Changing a nanobody against a protein adenylyltransferase

A glycine lay in a loop just past the end of a helix in the target, a protein adenylyltransferase, and the starting nanobody reached it with both CDR2 and CDR3. The site also took in a neighbouring helix and the start of the target chain. All structures and outcomes here were computed, so each statement about binding is a prediction from a modelled interface.

Target sequence: MITLEDARRVIREHFDELRKLYGVKDIEIFGSYARNEQRTDSDLDLLVEFEQPVGLLTISMLQVHLSELLGVEVDVVPKNSLRKELWDEVSREAVKV

Starting nanobody: QVQLVESGGGSVQAGGSLRLSCAASGSTSSIKAYGWFRQAPGKEREGVAALIPANDLKYYANSVKGRFTVSLDNAKNTVYLQMNSLKPEDTALYYCAAATPKVRRALAPSQYAYWGQGTQVTVSA

Predicted complex (target, then binder):
Amino acid sequence: MITLEDARRVIREHFDELRKLYGVKDIEIFGSYARNEQRTDSDLDLLVEFEQPVGLLTISMLQVHLSELLGVEVDVVPKNSLRKELWDEVSREAVKV
Amino acid sequence: QVQLVESGGGSVQAGGSLRLSCAASGSTSSIKAYGWFRQAPGKEREGVAALIPANDLKYYANSVKGRFTVSLDNAKNTVYLQMNSLKPEDTALYYCAAATPKVRRALAPSQYAYWGQGTQVTVSA
């Protein structure tokens, strides 16, 4: 696994590319990485806001792109798809990229 | 084709340090990730540290974080593992590995196609 700060740095360095290819507007990290509890097999959980609505293919392509960029499995959750029962937990721990 | 040769293993007392080297040759410009793995008797091979040259990302297993450092000398195509504050639990056969496809799990052995023969590290109490 990588550190939270390494993930933030690399995503920031490539943010213009992500915006152009996938319409990414904003990215936050949540889950085990945000809590510094990640293990070797932990996914990097990202909460992503898009400039315009996107389909599942775009989300899948973004996940592959980010996973290959970061060398860890990435799980992309669109911000408008976050279930209400998870909102309090995610809001408390989410870290802006 | 990529070849990897490890060196630097040996015996050391707990609290000591060792530096492992891994010299890569062949189609080294194709390498997208380097990894260090270890296998103790009776245990599964596990990822220890890894490095993605393209973005300077470094990966560490929780058990070695803060004690081990992976680095790459790109001019020499040599990957190093600096092992400090060694513990008896670090005793294992250590392997260098390389991947030519991009990896999605840098510490997973299954992501790596090229492997060295291994170098033994023994840490006594």
């Amino acid at each position: 696994m990588i550190t939270l700060e390494d993930a933030r740095r690399v995503i920031r360095e490539h943010f213009d590319e992500l915006r152009k290819l996938y319409g990414v507007k904003d990215i936050e990290i949540f889950g085990s990485y945000a809590r510094n509890e990640q293990r070797t097999d932990s996914d990097l959980d990202l909460l992503v806001e898009f400039e315009q609505p996107v389909g599942l293919l775009t989300i899948s392509m973004l996940q592959v792109h980010l996973s290959e960029l970061l060398g860890v499995e990435v799980d992309v959750v669109p911000k408008n798809s976050l279930r209400k029962e998870l909102w309090d937990e995610v809001s408390r721990e989410a870290v802006k990229v | 084709q990529v070849q990897l040769v490890e060196s630097g293993g040996g015996s050391v007392q707990a609290g000591g340090s060792l530096r492992l080297s891994c010299a890569a040759s062949g189609s080294t410009s194709s390498i997208k990730a380097y990894g260090w793995f270890r296998q103790a008797p009776g245990k599964e091979r596990e990822g220890v540290a890894a490095l993605i040259p393209a973005n300077d990302l470094k990966y560490y297993a929780n058990s070695v974080k803060g004690r081990f450092t992976v680095s790459l000398d790109n001019a020499k195509n040599t990957v190093y593992l600096q092992m400090n504050s060694l513990k008896p639990e670090d005793t294992a056969l250590y392997y260098c590995a390389a991947a030519t496809p991009k990896v999605r799990r840098a510490l997973a052995p299954s992501q790596y196609a090229y492997w060295g023969q291994g170098t033994q590290v023994t840490v006594s109490a």

Numbering ran sequentially along each chain, with no antibody scheme. Each mutant was made from the working design, the best nanobody so far, and compared with it.

The first mutant, R105Y, replaced a CDR3 arginine that lay against target Glu73. The modelled interaction got much weaker, and no reliable binding pose emerged. Tyrosine probably could not replace a positive charge beside that acid.

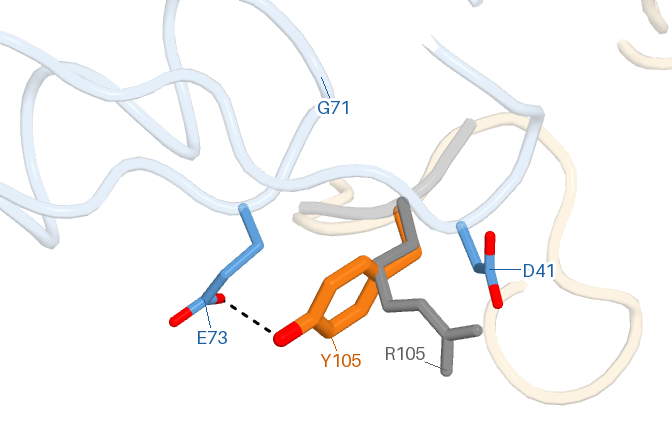
R105Y near target Asp41, Gly71 and Glu73, with the old side chain gray, the new one orange and target residues blue. Only one of the repeated predictions is pictured each time, with dashes for its possible hydrogen bonds; the text follows the consensus of the predictions, so the two can differ.

D56G and R105T came together, where CDR2 Asp56 had grazed target Arg9 and Arg105 had met target Glu73. The pair was expected to reduce affinity greatly, and the nanobody's placement became uncertain. Each change removed a charge near an opposite one, so either could have been responsible.

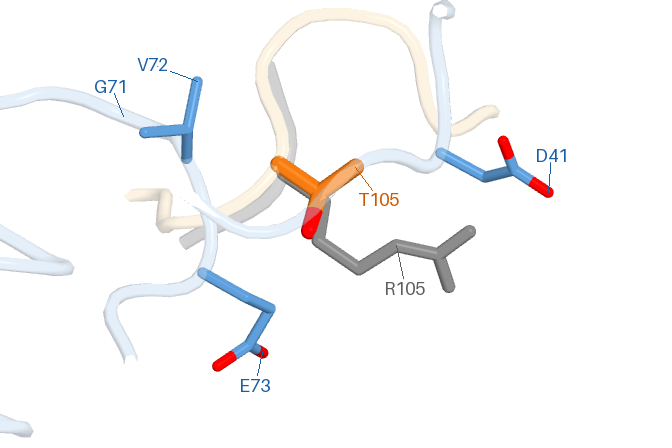
R105T laid onto the earlier pose, near target Asp41, Gly71, Val72 and Glu73.

V103S altered a CDR3 valine that only brushed target Ser67, Glu68 and Gly71. Predicted affinity fell sharply, with no dependable pose. Such light contacts did not explain the loss; valine may have helped shape the loop.

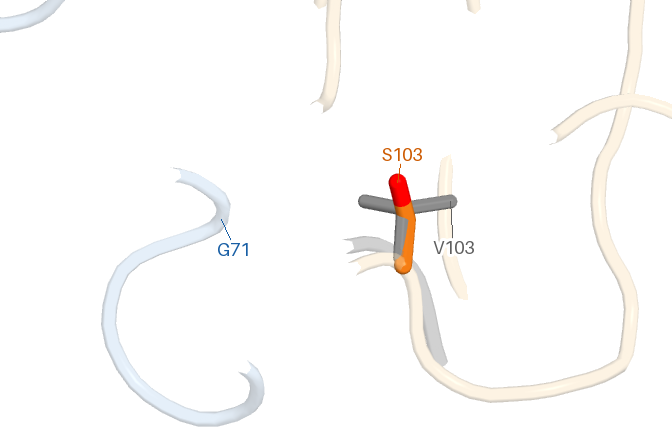
V103S beside target Gly71.

K58F was combined with R104Y. CDR2 Lys58 had skimmed target Met1, Ile2 and Asp6. CDR3 Arg104 had touched target Val64, Ser67, Glu68 and Glu73, with a salt bridge to Glu73 and backbone hydrogen bonds to Val72 and Glu73. The modelled interaction got stronger, and this became the working design. Phe58 stayed lightly against target Met1 and Ile2, while Tyr104 kept only Ser67 and the backbone bonds. Binder Tyr59 also lost its packing with target Leu70. The contacts offered no clear reason for the gain, and neither change could be credited alone.

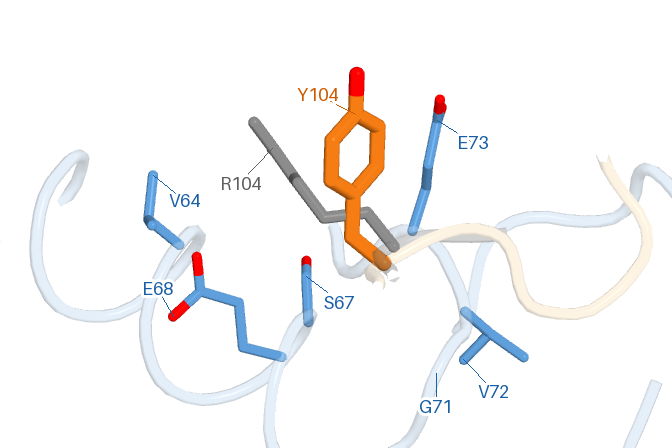
R104Y among target Val64, Ser67, Glu68, Gly71, Val72 and Glu73.

R105T was then made singly, at an arginine that now formed a salt bridge with target Glu73. It was expected to reduce affinity severely, and no trustworthy pose was found. Short, neutral threonine presumably lacked both the reach and the charge for that pairing.

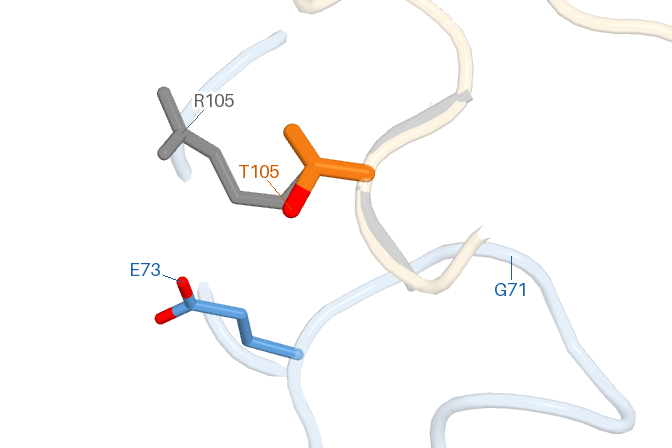
R105T laid onto the earlier pose, beside target Gly71 and Glu73.

N55L was paired with R105Y, at the arginine bridging to target Glu73. CDR2 Asn55 had rested on target Val10 and hydrogen-bonded to the Leu69 backbone, while its own backbone bonded to Arg9. The modelled interaction became far weaker, leaving the pose unresolved. Leucine cannot make side-chain hydrogen bonds, but R105Y had already been costly alone and might have explained the whole loss.

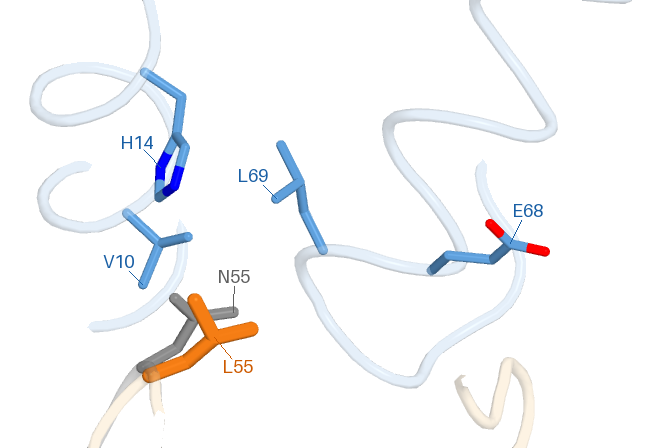
N55L laid onto the earlier pose, near target Val10, His14, Glu68 and Leu69.

F58T and R105K changed the light contact with target Met1 and Ile2 and the salt bridge to target Glu73. Expected affinity dropped steeply, and the nanobody could not be placed with confidence. Lysine kept the charge, so arginine's broader hydrogen-bonding tip may have mattered, though F58T could equally have been the cause.

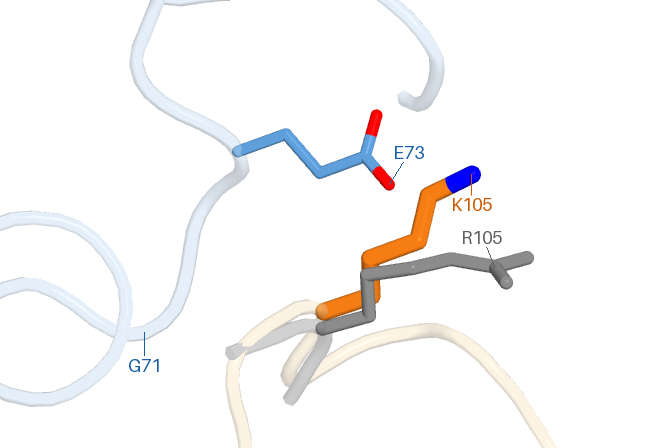
R105K beside target Gly71 and Glu73.

Y59N replaced a CDR2 tyrosine that touched target Ile2 and Gly71 and hydrogen-bonded to the Leu70 backbone. The modelled interaction got much stronger, and the change was carried forward. Asn59 lay against target Met1 and Ile2 and bonded to the Met1 backbone. In the binder's framework, Tyr60 gained a backbone-to-backbone bond with target Met1, and Asn62 bonded to the target's Gln38 backbone and met Arg39. Binder Leu57 lost target Val10. The smaller side chain probably let the start of the target chain settle against the framework.

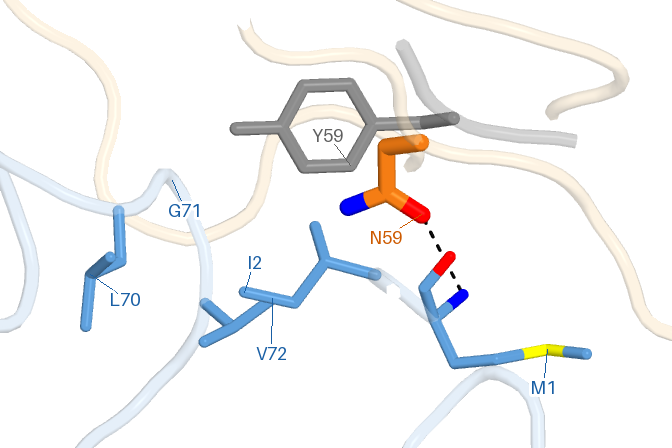
Y59N among target Met1, Ile2, Leu70, Gly71 and Val72.

N55W came with Y104H. Asn55 had contacted target Arg9, Val10 and Leu69, and Tyr104 had touched target Ser67 and paired its backbone with Val72 and Glu73. The mutant was expected to reduce affinity. His104 kept the same contacts, Trp55 kept the hydrogen bonds and added packing with target His14 and Leu69, and binder Leu57 regained target Val10. The added contacts did not explain the decline, though tryptophan's bulk may have fitted awkwardly.

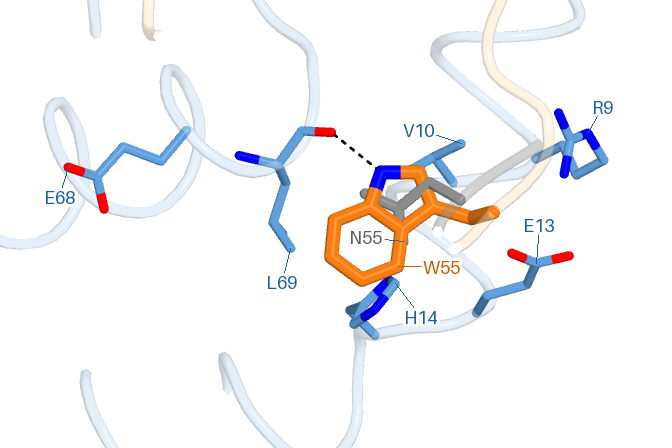
N55W near target Arg9, Val10, Glu13, His14, Glu68 and Leu69.

Y104H by itself replaced the tyrosine next to target Ser67, Val72 and Glu73. The modelled interaction was essentially unchanged, and the working design stayed. Histidine preserved the Ser67 contact and the backbone bonds, which either ring could apparently support. This pointed to N55W as the source of the preceding loss.

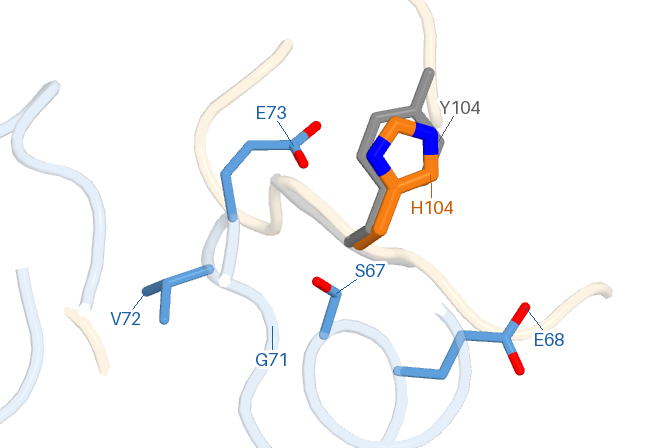
Y104H near target Ser67, Glu68, Gly71, Val72 and Glu73.

L57P altered a CDR2 leucine nestled against target Ile2, Asp6 and Leu70. A large fall in predicted affinity followed, with no credible pose. Proline probably gave up hydrophobic packing and may also have distorted the backbone.

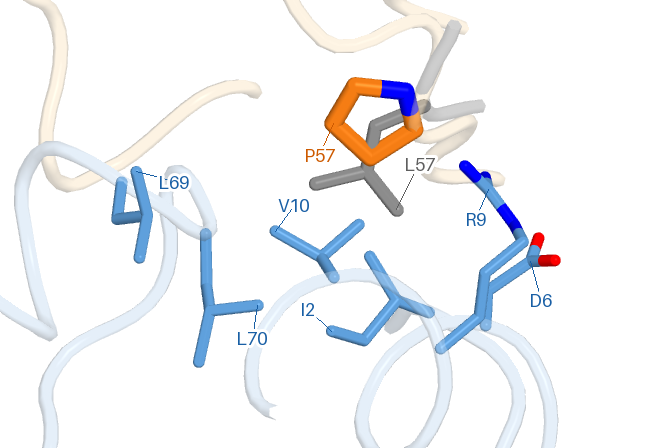
L57P laid onto the earlier pose, near target Ile2, Asp6, Arg9, Val10, Leu69 and Leu70.

L57M put methionine in the same spot by target Ile2, Asp6 and Leu70. The modelled interaction got much weaker, and the pose was again uncertain. Since methionine is also hydrophobic, the patch seemed to need leucine's branched shape.

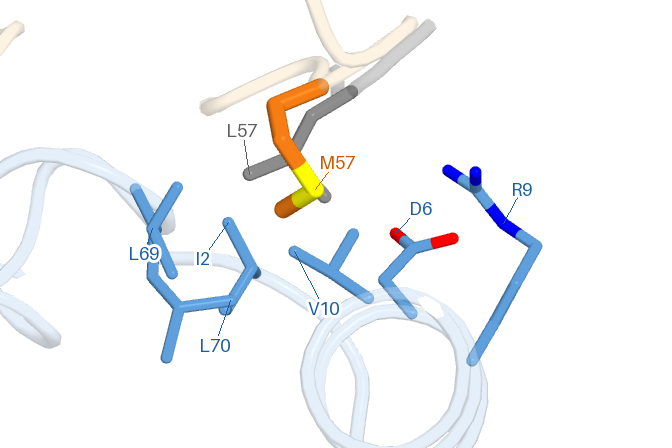
L57M near target Ile2, Asp6, Arg9, Val10, Leu69 and Leu70.

I52Q and F58T changed two lightly engaged CDR2 residues, Ile52 by target Glu68 through Gly71 and Phe58 by target Met1, Ile2 and Asp6. Together they were expected to reduce affinity greatly, and no convincing pose remained. Polar replacements may have loosened the loop's hydrophobic support, but their effects could not be separated.

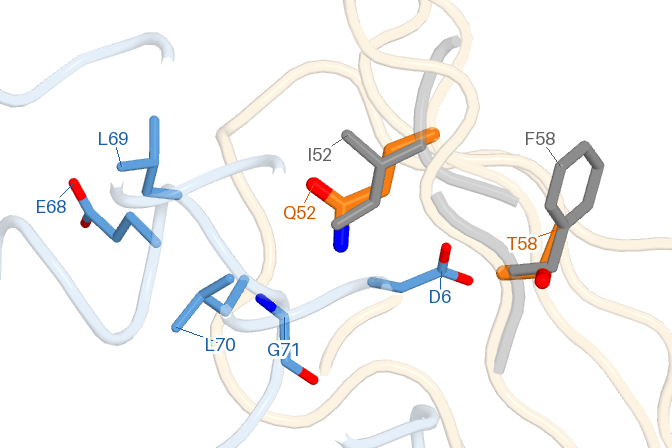
I52Q and F58T laid onto the earlier pose, near target Asp6, Glu68, Leu69, Leu70 and Gly71.

D56G, now alone, replaced an aspartate whose backbone hydrogen-bonded to target Arg9. The modelled interaction weakened drastically, without a settled pose. Glycine could in principle keep that bond, so added flexibility or the lost negative charge near Arg9 was the likelier reason.

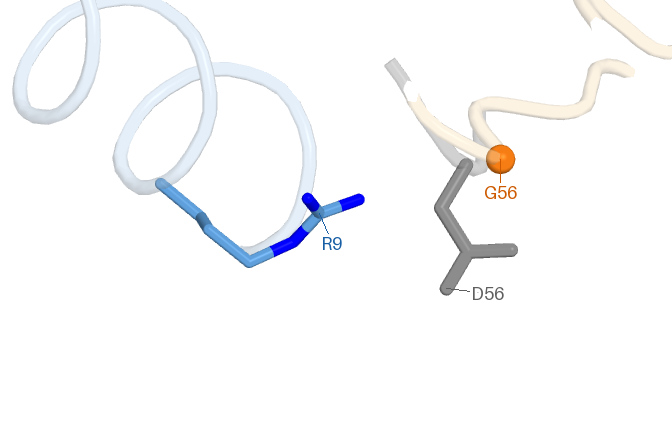
D56G laid onto the earlier pose, beside target Arg9.

Y104R restored the original residue where tyrosine had met target Ser67, Val72 and Glu73. It was expected to enhance affinity and joined the working design. Arg104 kept the Ser67 contact and backbone bonds and also reached target Val64, though its earlier salt bridge did not return. Its long side chain probably covered the helix better than either ring. In hindsight, K58F may have driven the earlier joint gain, although it was never tested alone.

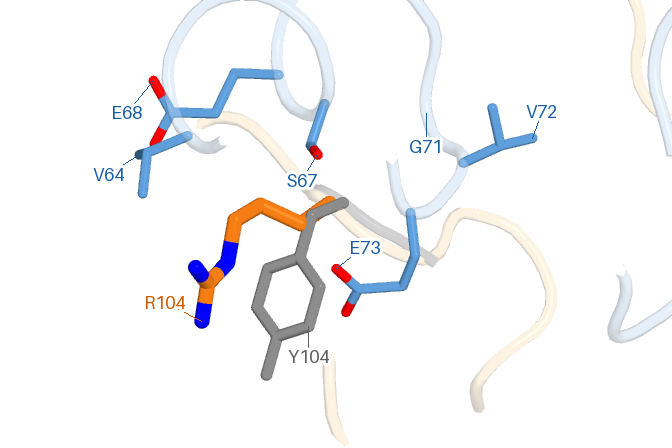
Y104R among target Val64, Ser67, Glu68, Gly71, Val72 and Glu73.

N55M and L57N replaced the asparagine by target Arg9, Val10 and Leu69 and the leucine by target Ile2, Asp6 and Leu70. Predicted binding became far weaker, and no pose could be trusted. The pair removed a hydrogen-bonding amide and put a polar group on a largely hydrophobic patch, and either might have sufficed.

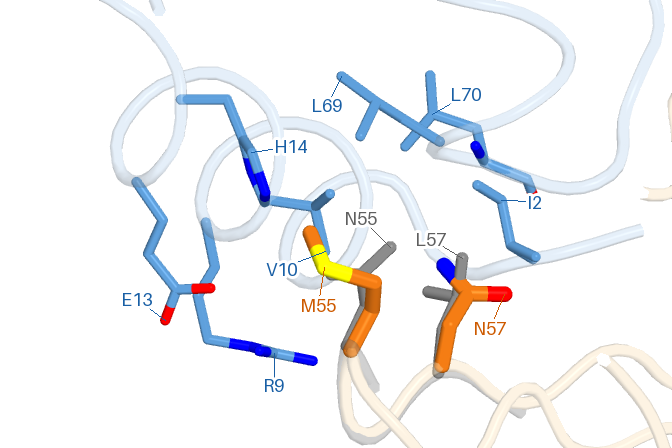
N55M and L57N laid onto the earlier pose, near target Ile2, Arg9, Val10, His14, Leu69 and Leu70.

V103R enlarged the valine that skirted target Ser67, Glu68 and Gly71. The modelled interaction got much weaker. Arginine made the same faint contacts, which left the loss unexplained. Together with V103S, it suggested that CDR3 relied on a compact, branched, nonpolar residue here.

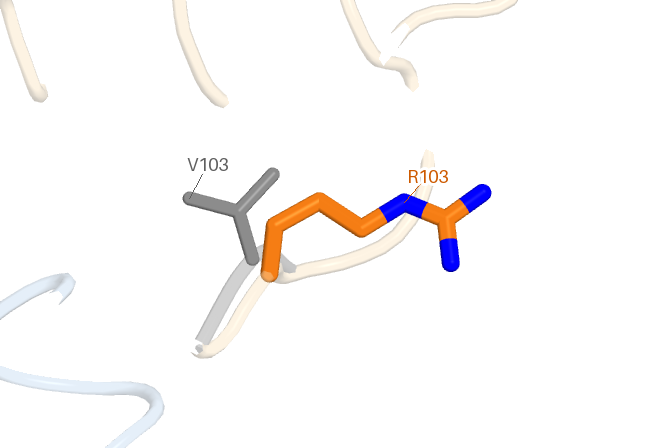
V103R, with no target residue close enough to be drawn.

N59Y put tyrosine back where asparagine had touched target Met1 and Ile2 and bonded to the Met1 backbone. This was expected to reduce affinity sharply. Tyr59 recovered its old contacts with target Ile2, Leu70 and Gly71, while binder Leu57 and Leu107 regained target Val10 and Thr40, respectively. However, binder Tyr60 lost its bond to target Met1, and binder Asn62 lost its Arg39 contact and a bond to Thr40. Those framework contacts appeared to be worth more than the ring's.

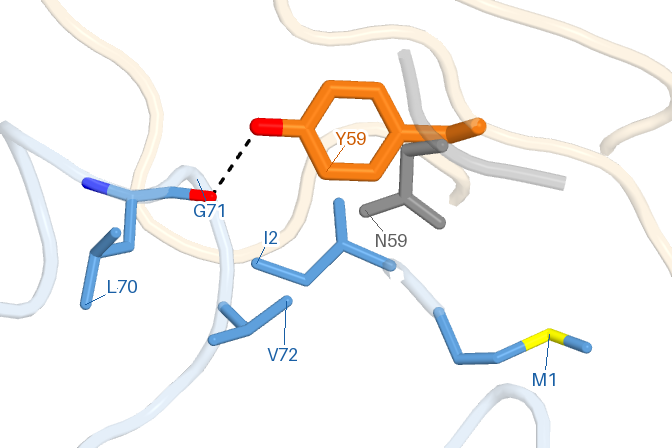
N59Y among target Met1, Ile2, Leu70, Gly71 and Val72.

I52L changed the branching of the isoleucine that grazed target Glu68 through Gly71. Predicted affinity held about level, and the change was not kept. Leu52 made the same light contacts, and binder Leu57 picked up target Val10. A hydrophobic residue of the same size seemed to serve equally well.

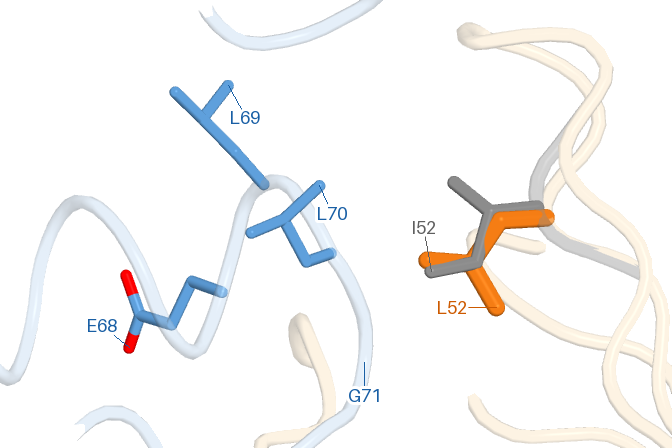
I52L near target Glu68, Leu69, Leu70 and Gly71.

The best design overall carried K58F and Y59N, with Arg104 restored. Its modelled interaction was much stronger than the starting nanobody's, and its interface was predicted with confidence.

Final nanobody: QVQLVESGGGSVQAGGSLRLSCAASGSTSSIKAYGWFRQAPGKEREGVAALIPANDLFNYANSVKGRFTVSLDNAKNTVYLQMNSLKPEDTALYYCAAATPKVRRALAPSQYAYWGQGTQVTVSA

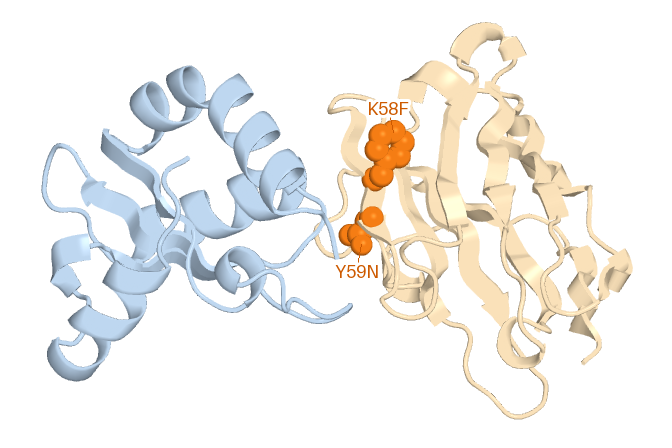
The final complex, with the target pale blue, the binder pale orange and side chains that differ from the start as orange spheres.

Against this target, the predictions favored a small polar residue, asparagine, at binder position 59. It bonded to the backbone of target Met1 and apparently let framework Tyr60 engage Met1 and Asn62 engage the target's Gln38 to Thr40 loop. Elsewhere in CDR2 they favored Leu57 against target Ile2, Asp6 and Leu70, Asp56 beside target Arg9, and Asn55 bonding to the target's Leu69 backbone. Isoleucine or leucine suited binder position 52, while support for Phe58 was indirect.

In CDR3, the predictions favored backbone pairing with target Gly71 to Glu73 through binder Ala106 and Arg104, whose long side chain lay along target Val64 and Ser67. They also favored Arg105 in a salt bridge with target Glu73, and Val103 despite its faint contacts. The binder changes to avoid were tyrosine at 59, neutral residues at 105, proline or methionine at 57, glycine at 56, serine or arginine at 103, and probably tryptophan at 55.